The target is a CENP-V/GFA domain-containing protein from Hyphomicrobiales: MTERIETAGCFCGAIRAECRGEPFWINYDHDDDCRRAIGGPLTVWIGYRPEQFNIVQGMVKTYSKTPGVVRSFCGRCGSSIGYHDDGIPDEQYLTIGFF

The starting binder is an antibody Fv: VH: EVQLQQSGPELVQPGASVKISCKTSGYDITKYAFHWVKQSHGKSLEWIGGIYLRRDKTSYKQSFKDKATLTVDKSSSTAYMELNSLTSEDSAVYYCATDRLRYWGQGTLVTVSA VL: DILLTQSPAILSVSPGERVSFSCRASQSIFLLLHWFQQRINGSPRLLIEYASNLASGIPSRFSGSGSGTDFTLTINSVESEDIADYYCQQGGSLPTTFGSGTKLEIK

Folding the sequences together gives this model.
């Protein structure tokens, strides 16, 4: 089977990315911090290993509320992009809307 | 402001053990991760391991699993690293750091005499 | 383990010049690359996190770029206080690793 390549981008197109292969996890998140960060009732997180994913255009902005947790987003349009926790460093989560 | 204060320098004999402390001040950070990093003289930084309090998880670099023991006393907001069976190769400055390596202690010099 | 290769080992520049530091990872680490400054006798200090995001309190003359395997730290106008060693660090795989460093000297 040929390894799949998915493309992704923020709402305004300033940030573009590519993912190789399959995600290791997909889950729903209703946590209060997620709801407030996304501005919605929930999000779907798509989990990749860092080596599967690359930004091919643009630079993300980051914000941290909880120590060790970083959320990334587009600084131009505000699109939420990702979530990373230094306690599970090989898990990079991306919003389903990024794809 | 988060500050990390490490215990003072240690001069020890080969085969001994040492326990380095790293006290946080400013507020209760029991949900932070504590990392320990070694820097031999004139060399780069080497991660030893970390305690991820939010996830109740401790991880070590493989080469340090039998050398270092990491603990945290939550009531005093103090992280500890014990190094055992010291040799001259263990002479270095040891740092504690927290919150994705954002905040660092001042370092603790360990010198293992010949 | 992920190897981070920094180049050059030494940069020697005049005050006010633009300087760039290179860090290359042995495998893709997405944006999980961070930059640190260490002045003589000092502790490491976080400059840039997630490849391009300036840490709190760091002067805007510092910037970072890159993704995947190739990353760059730039000082757009070097000041004398920038004399230090600079390290990259990857936070995407255990054990987390550091590059060998680049020494910045001011002429």
């Amino acid at each position: 089977m040929t390894e799949r390549i998915e493309t992704a981008g923020c709402f305004c197109g300033a940030i573009r990315a590519e993912c190789r292969g399959e995600p290791f996890w997909i889950n729903y998140d209703h946590d209060d911090d997620c709801r407030r960060a996304i501005g919605g009732p929930l999000t779907v997180w798509i989990g990749y290993r860092p080596e599967q994913f690359n930004i091919v255009q643009g630079m993300v902005k980051t914000y941290s509320k909880t120590p060790g947790v970083v959320r990334s987003f587009c600084g131009r349009c505000g699109s939420s992009i990702g979530y990373h926790d230094d306690g599970i460093p090989d898990e990079q989560y991306l919003t389903i809307g990024f794809f | 402001e988060v500050q990390l204060q490490q215990s003072g320098p240690e001069l020890v004999q080969p085969g001994a053990s040492v326990k380095i402390s790293c006290k946080t001040s400013g507020y209760d950070i029991t949900k932070y991760a504590f990392h320990w990093v070694k820097q031999s003289h004139g060399k780069s930084l080497e991660w030893i391991g970390g305690i991820y309090l939010r996830r109740d998880k401790t991880s070590y670099k493989q080469s340090f699993k039998d050398k270092a023991t990491l603990t945290v006393d939550k009531s005093s907001s103090t992280a500890y690293m014990e190094l055992n069976s010291l040799t001259s190769e263990d002479s270095a400055v040891y740092y504690c750091a927290t919150d994705r390596l954002r905040y660092w202690g001042q370092g603790t010099l360990v010198t293992v005499s010949a | 383990d992920i190897l981070l290769t920094q180049s050059p080992a030494i940069l020697s520049v005049s005050p006010g010049e633009r300087v760039s530091f290179s860090c290359r990872a042995s495998q893709s680490i997405f944006l999980l690359l961070h930059w640190f400054q260490q002045r003589i006798n000092g502790s490491p200090r976080l400059l840039i996190e997630y490849a391009s995001n300036l840490a709190s309190g760091i002067p805007s003359r510092f910037s970072g770029s890159g993704s995947g395997t190739d990353f760059t730290l730039t000082i757009n106008s070097v000041e004398s206080e920038d004399i230090a060693d600079y390290y990259c660090q990857q936070g995407g795989s255990l054990p987390t690793t550091f590059g060998s460093g680049t020494k910045l000297e001011i002429k």

Residues are numbered sequentially along each chain, not by an antibody numbering scheme. All structures and binding outcomes here are computed predictions, and none comes from an assay.

The heavy chain sits against two target loops, S64 to G68 and D85 to I88, where its arginines meet the acidic D85 and D86. The light chain covers a more hydrophobic patch around target P50, F53, I55 and V60, and reaches the strand carrying K61 and T62. Each round mutates the running best, initially the starting design, and is compared with it.

Round 1 makes light-chain Y50Q, and the predicted effect on binding is favorable. In CDR-L2, the tyrosine lies against target T62 and V70, while the glutamine keeps only the T62 contact. The contacts do not explain the gain, although a slimmer, flexible side chain may fit more easily here. Y50Q is carried forward.

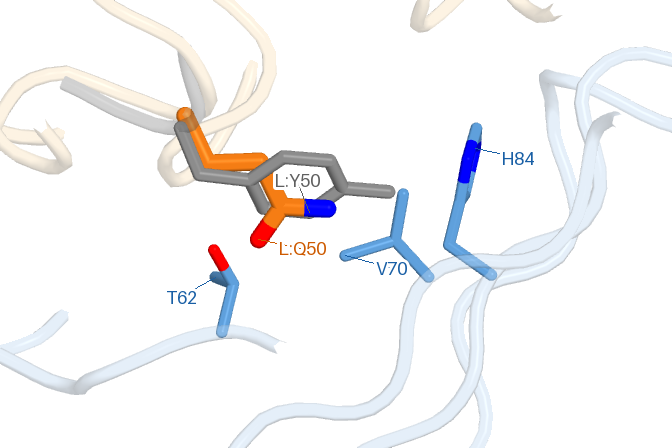
Light-chain Y50Q beside target T62, V70 and H84, with the old side chain in gray, the new one in orange and target residues in blue. These views use one predicted model apiece and draw its polar contacts as dashes; the discussion ignores those that don't recur across predictions.

Round 2 combines heavy-chain Y32M, R54H and D99P, and predicted affinity improves on the running best. In CDR-H1, M32 gives up the tyrosine's contact with target P67. In CDR-H2, H54 hydrogen-bonds to target D85, replacing the arginine's salt bridge and its contacts with T66 and P67. In CDR-H3, P99 still rests on target P67 but loses the aspartate's hydrogen bond to the G68 backbone. Neighboring heavy-chain R100 gains one to the P67 backbone, perhaps because proline stiffens the loop in a useful shape. The credit belongs to the group, and all three are kept.

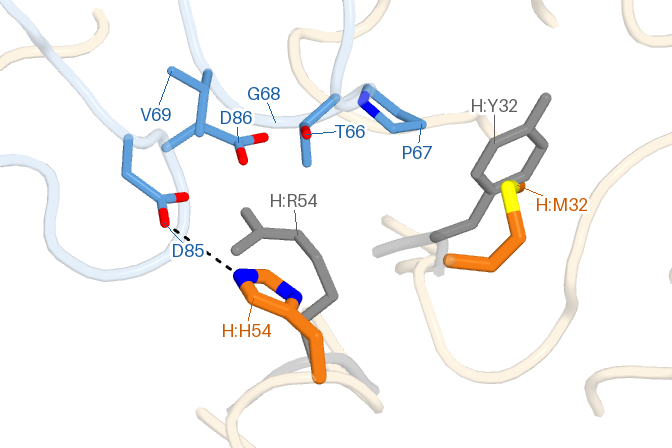
Heavy-chain R54H and Y32M, with target T66, P67, G68 and D85.

Round 3 reverts three positions with heavy-chain M32Y and H54R and light-chain Q50Y, which is predicted to weaken binding. The tyrosines regain target P67 and T62, respectively, and the salt bridge to D85 returns, but heavy-chain R100 loses its bond to the P67 backbone. Since heavy-chain P99 is still present, the proline alone evidently secures neither that bond nor the full gain. The reversions are dropped.

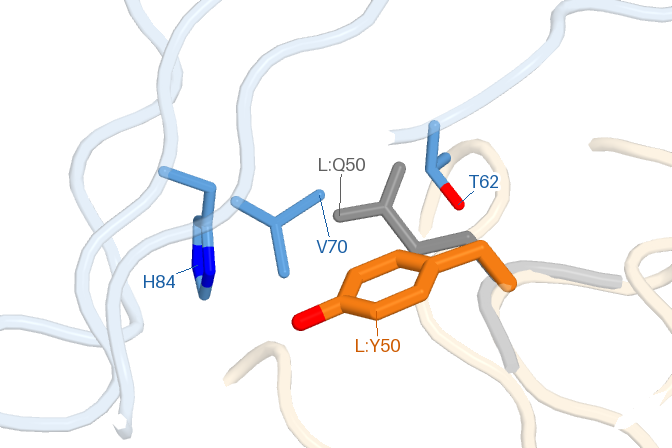
Light-chain Q50Y, with target T62, V70 and H84.

Round 4 tries light-chain L31G, L32F and L94D, and predicted affinity sinks far below the running best. The original leucines touch target I55 and V60, P50 and H84, and P89, respectively. The variant has no reliable modelled placement, so its contacts are unknown. Removing one greasy side chain, enlarging another and charging the third could each disturb the fit. None is kept.

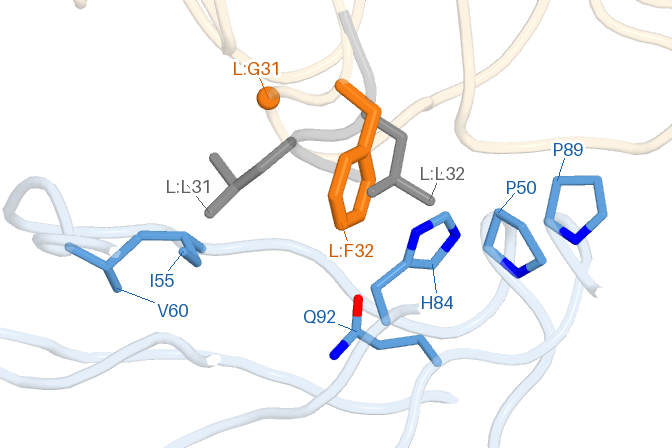
Light-chain L32F and L31G, with target P50, I55, V60 and H84.

In round 5, once heavy-chain H54K, R55Y and P99V are in the sequence, affinity is expected to be much lower. Again, the antibody cannot be placed with confidence. The mutations remove the histidine and arginine that hold target D85, along with the proline against P67. Disturbing both loop contacts at once may be too much, and the set is discarded.

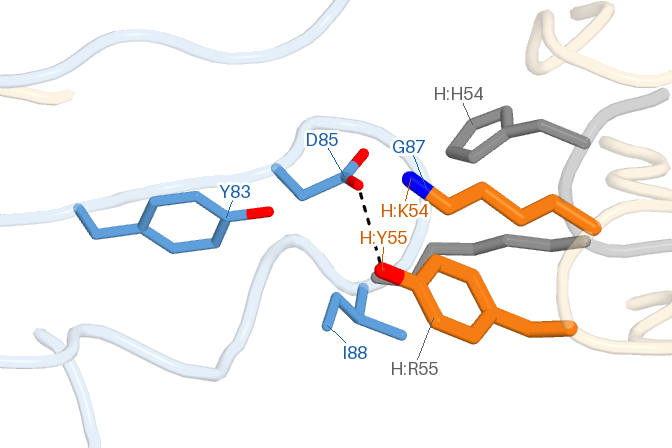
Heavy-chain R55Y and H54K, with target D85, G87 and I88.

Round 6 introduces heavy-chain Y27H and P99K with light-chain L94M, and the modelled variant seems to bind far less strongly than the running best. H27 loses the tyrosine's contact with target P67, while K99 still touches P67 and M94 still touches P89. Light-chain S67 picks up target I55, but heavy-chain R100 loses its backbone hydrogen bond to D86. Replacing the proline may shift CDR-H3, though that is not tested alone. The running best stands.

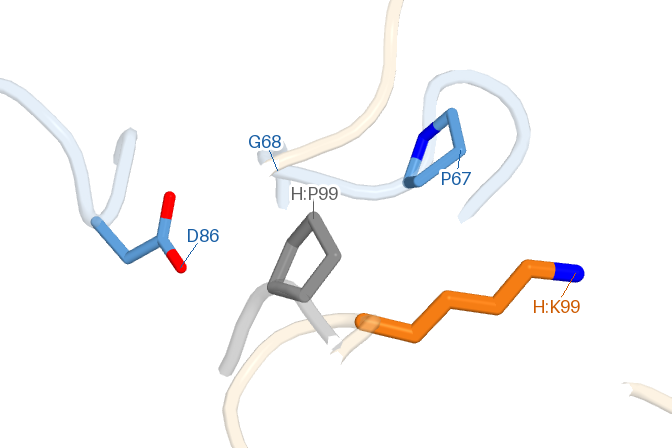
Heavy-chain P99K, with target P67, G68 and D86.

Round 7 pairs heavy-chain R55K and R100Y with light-chain L32Y, with essentially no predicted effect. K55 stays near target D85 but forms no salt bridge. Y100 exchanges the arginine's bonds to target S64 and P67 for bonds to H84 and D86, and heavy-chain R102 takes over the abandoned partners. Light-chain Y32 leaves target P50 and hydrogen-bonds to target Q92, while light-chain L31 slips off I55 and V60. Gains and losses plausibly cancel, and nothing is adopted.

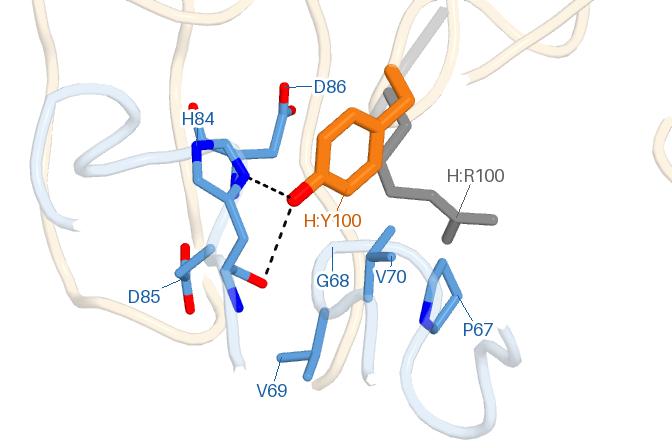
Heavy-chain R100Y, with target G68, V69, V70, H84 and D86.

Round 8 brings heavy-chain K31E with light-chain L31W and S52G, and the computed affinity improves on the running best. In CDR-L1, W31 keeps the leucine's contacts with target I55 and V60 and also reaches I81. Light-chain G52 largely lets go of target M59, and heavy-chain position 31 only grazes the P67 loop with either residue. Light-chain S28 gains a hydrogen bond to the target F53 backbone, while light-chain S67 loses one to N54. A broad ring covering more hydrophobic surface is an appealing explanation, but it is not isolated. All three go forward.

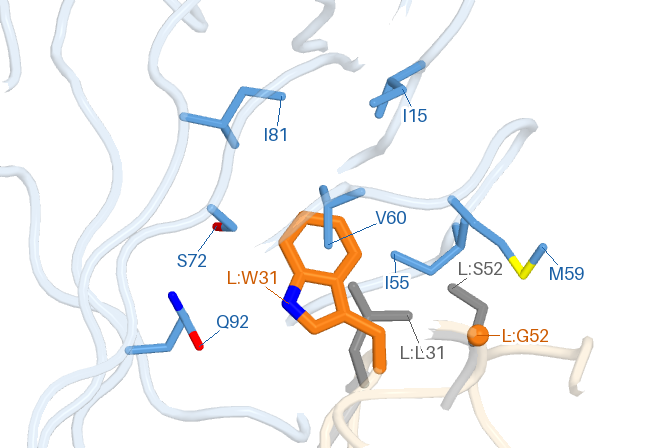
Light-chain L31W and S52G, with target I55, M59, V60 and I81.

Round 9 tests light-chain N53W alone, and it is predicted to weaken binding greatly. This CDR-L2 asparagine hydrogen-bonds to the backbone of target V60 and T62 and to the T62 side chain. Tryptophan lies along M59, V60 and K61 and keeps the V60 bond, but loses T62. The exposed strand appears to need a compact amide that can both donate and accept hydrogen bonds. N53 stays.

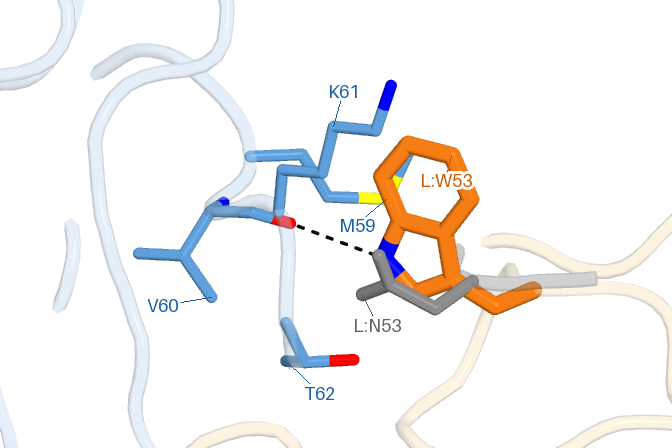
Light-chain N53W, with target M59, V60, K61 and T62.

In round 10, light-chain G92Q leaves predicted affinity about level with the running best. The CDR-L3 glycine hardly reaches the target, whereas glutamine rests on target P50 and makes a backbone-to-backbone hydrogen bond with D90. However, light-chain L32 loses P50, and light-chain S28 moves its bond from target F53 to P50. The contacts seem to be redistributed without net benefit, and the glycine is retained.

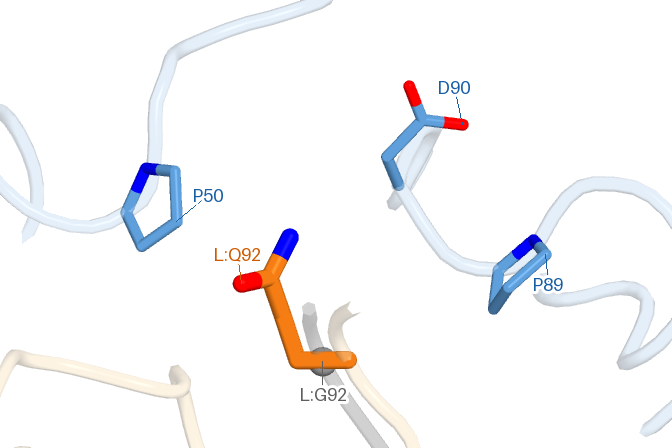
Light-chain G92Q, with target P50, P89 and D90.

In round 11, with heavy-chain R100S and light-chain F30V and G92R in place, expected affinity is much lower. S100 keeps only the backbone bond to target D86, losing the arginine's reach across S64, P67, G68 and V70. V30 still touches target P50 and F53 but falls short of I55, Q92 and L94. R92 adds a salt bridge to target E51, which apparently cannot make up for shrinking two well-connected side chains. The set is rejected.

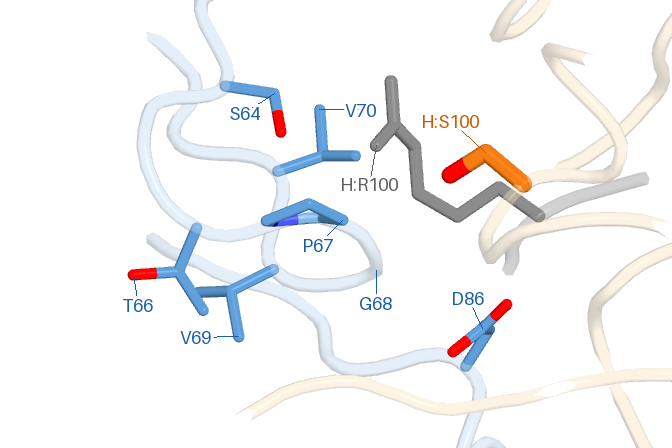
Heavy-chain R100S, with target S64, P67, G68, V70 and D86.

Round 12 combines heavy-chain R55V with light-chain L32V and G92H, and the model suggests weaker binding than the running best. V55 loses the salt bridge to target D85 and the contact with I88. V32 keeps target H84 but not P50. H92, much like glutamine earlier, touches target P50 and bonds to the D90 backbone. That resemblance makes the two shortened side chains the likelier cause. None is carried forward.

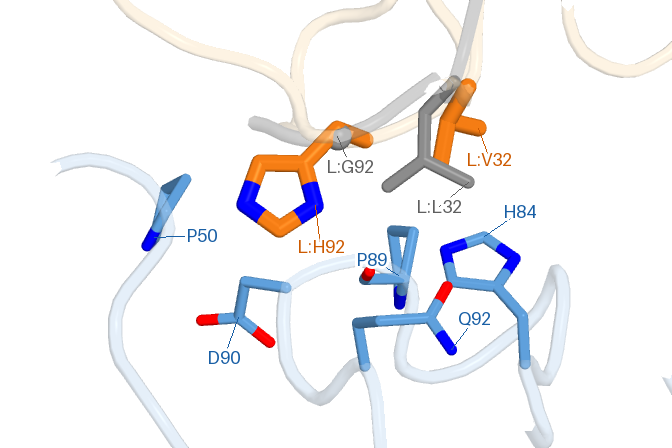
Light-chain G92H and L32V, with target P50, H84, P89 and D90.

Round 13 makes heavy-chain Y52R, and the prediction is strongly unfavorable. The CDR-H2 tyrosine lies against target D86 and G87, but arginine keeps only G87 and forms no salt bridge despite the nearby acids. Heavy-chain H54 also loses its bond to target D85, and heavy-chain R55 lifts off G87 and I88. The flat ring probably helps seat the whole loop, so Y52 remains.

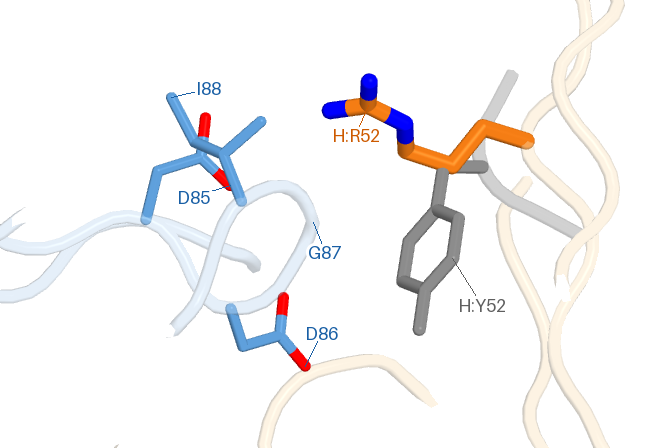
Heavy-chain Y52R, with target D85, D86, G87 and I88.

Round 14 tries light-chain Q27R, L32Q and G52D, and predicted affinity declines steeply from the running best. R27, like the glutamine before it, only brushes target E51. Q32 trades target P50 for a hydrogen bond to target Q92. D52 presses on target M59, while the adjacent light-chain N53 loses K61 and its bonds to T62. This echoes round 9 and again suggests that the T62 bonds matter, though no single mutation can be blamed. All are dropped.

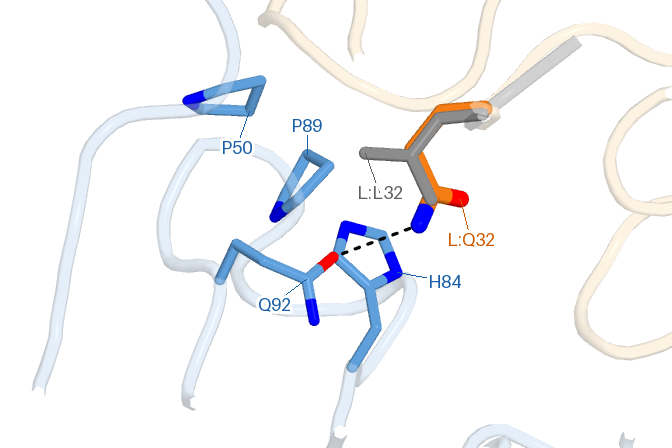
Light-chain L32Q, with target P50, H84, P89 and Q92.

Round 15 adds just a hydroxyl with light-chain F30Y, which is predicted to weaken binding sharply. In CDR-L1, the phenylalanine nestles among target P50, F53, I55, Q92 and L94. Tyrosine gains a hydrogen bond to target Q92 but loses I55 and L94, and light-chain N53 loses its bond to the T62 side chain. The polar tip probably displaces the ring from the hydrophobic part of the pocket. F30 is kept.

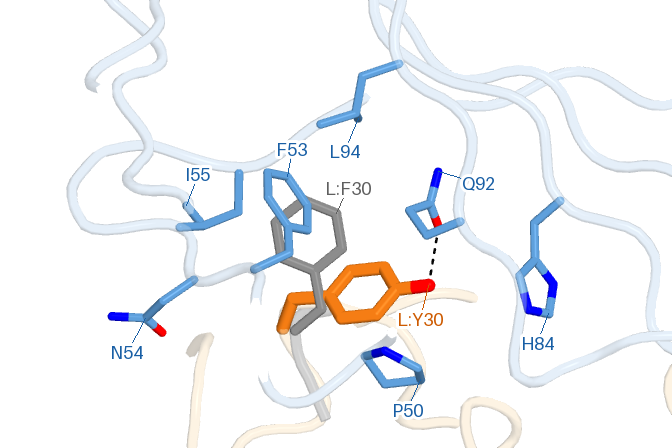
Light-chain F30Y, with target P50, F53, I55, Q92 and L94.

In round 16, light-chain I29L probably leaves predicted affinity level with the running best. Both side chains in this CDR-L1 position merely skim target P50, so swapping one for its isomer changes little at the interface. The mutation is not adopted.

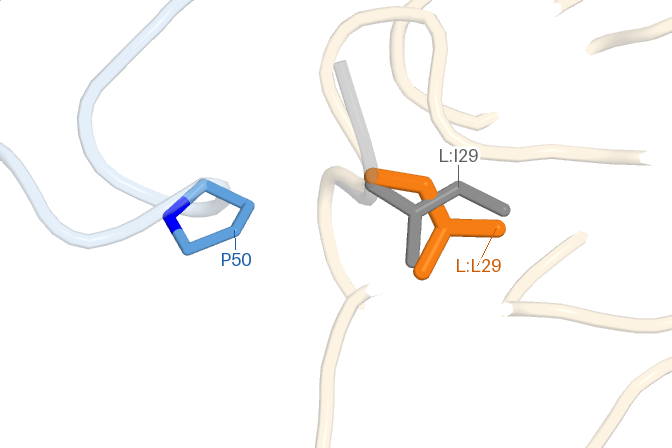
Light-chain I29L beside target P50.

The overall best is the round 8 design, predicted to bind far better than the start and modelled with a confident interface. It carries heavy-chain K31E, Y32M, R54H and D99P and light-chain L31W, Y50Q and S52G.

Its sequence is: VH: EVQLQQSGPELVQPGASVKISCKTSGYDITEMAFHWVKQSHGKSLEWIGGIYLHRDKTSYKQSFKDKATLTVDKSSSTAYMELNSLTSEDSAVYYCATPRLRYWGQGTLVTVSA VL: DILLTQSPAILSVSPGERVSFSCRASQSIFWLLHWFQQRINGSPRLLIEQAGNLASGIPSRFSGSGSGTDFTLTINSVESEDIADYYCQQGGSLPTTFGSGTKLEIK

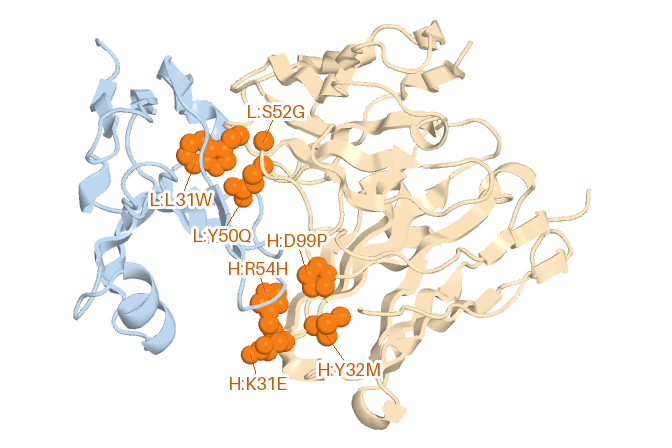
The final complex, with the target in pale blue, the binder in pale orange and side chains that differ from the start as orange spheres.

On the light chain, the predictions favor nonpolar rings against the target's hydrophobic patch: F30 in the pocket around P50, F53 and I55, and W31, introduced as part of a group, over I55, V60 and I81. Light-chain L32 sits alongside on target P50 and H84. Along target V60 to T62, they favor amides, with light-chain N53 supplying hydrogen bonds and light-chain position 50 doing better as glutamine than as tyrosine.

On the heavy chain, they favor the ring of Y52 on target D86 and G87, with H54 and R55 holding D85 and P99 resting on P67. Heavy-chain position 100 seems to need a large side chain that can hydrogen-bond: arginine serves, and tyrosine is tolerated in one combination.

The predictions argue against a hydroxyl on light-chain F30, tryptophan at light-chain position 53 and arginine at heavy-chain position 52. Combinations that shorten the main contact residues also fare poorly, and the changes tried at light-chain positions 29 and 92 bring no gain. On this target, a new hydrogen bond or salt bridge is not predicted to pay off when it comes at the cost of hydrophobic packing or the bonds to T62.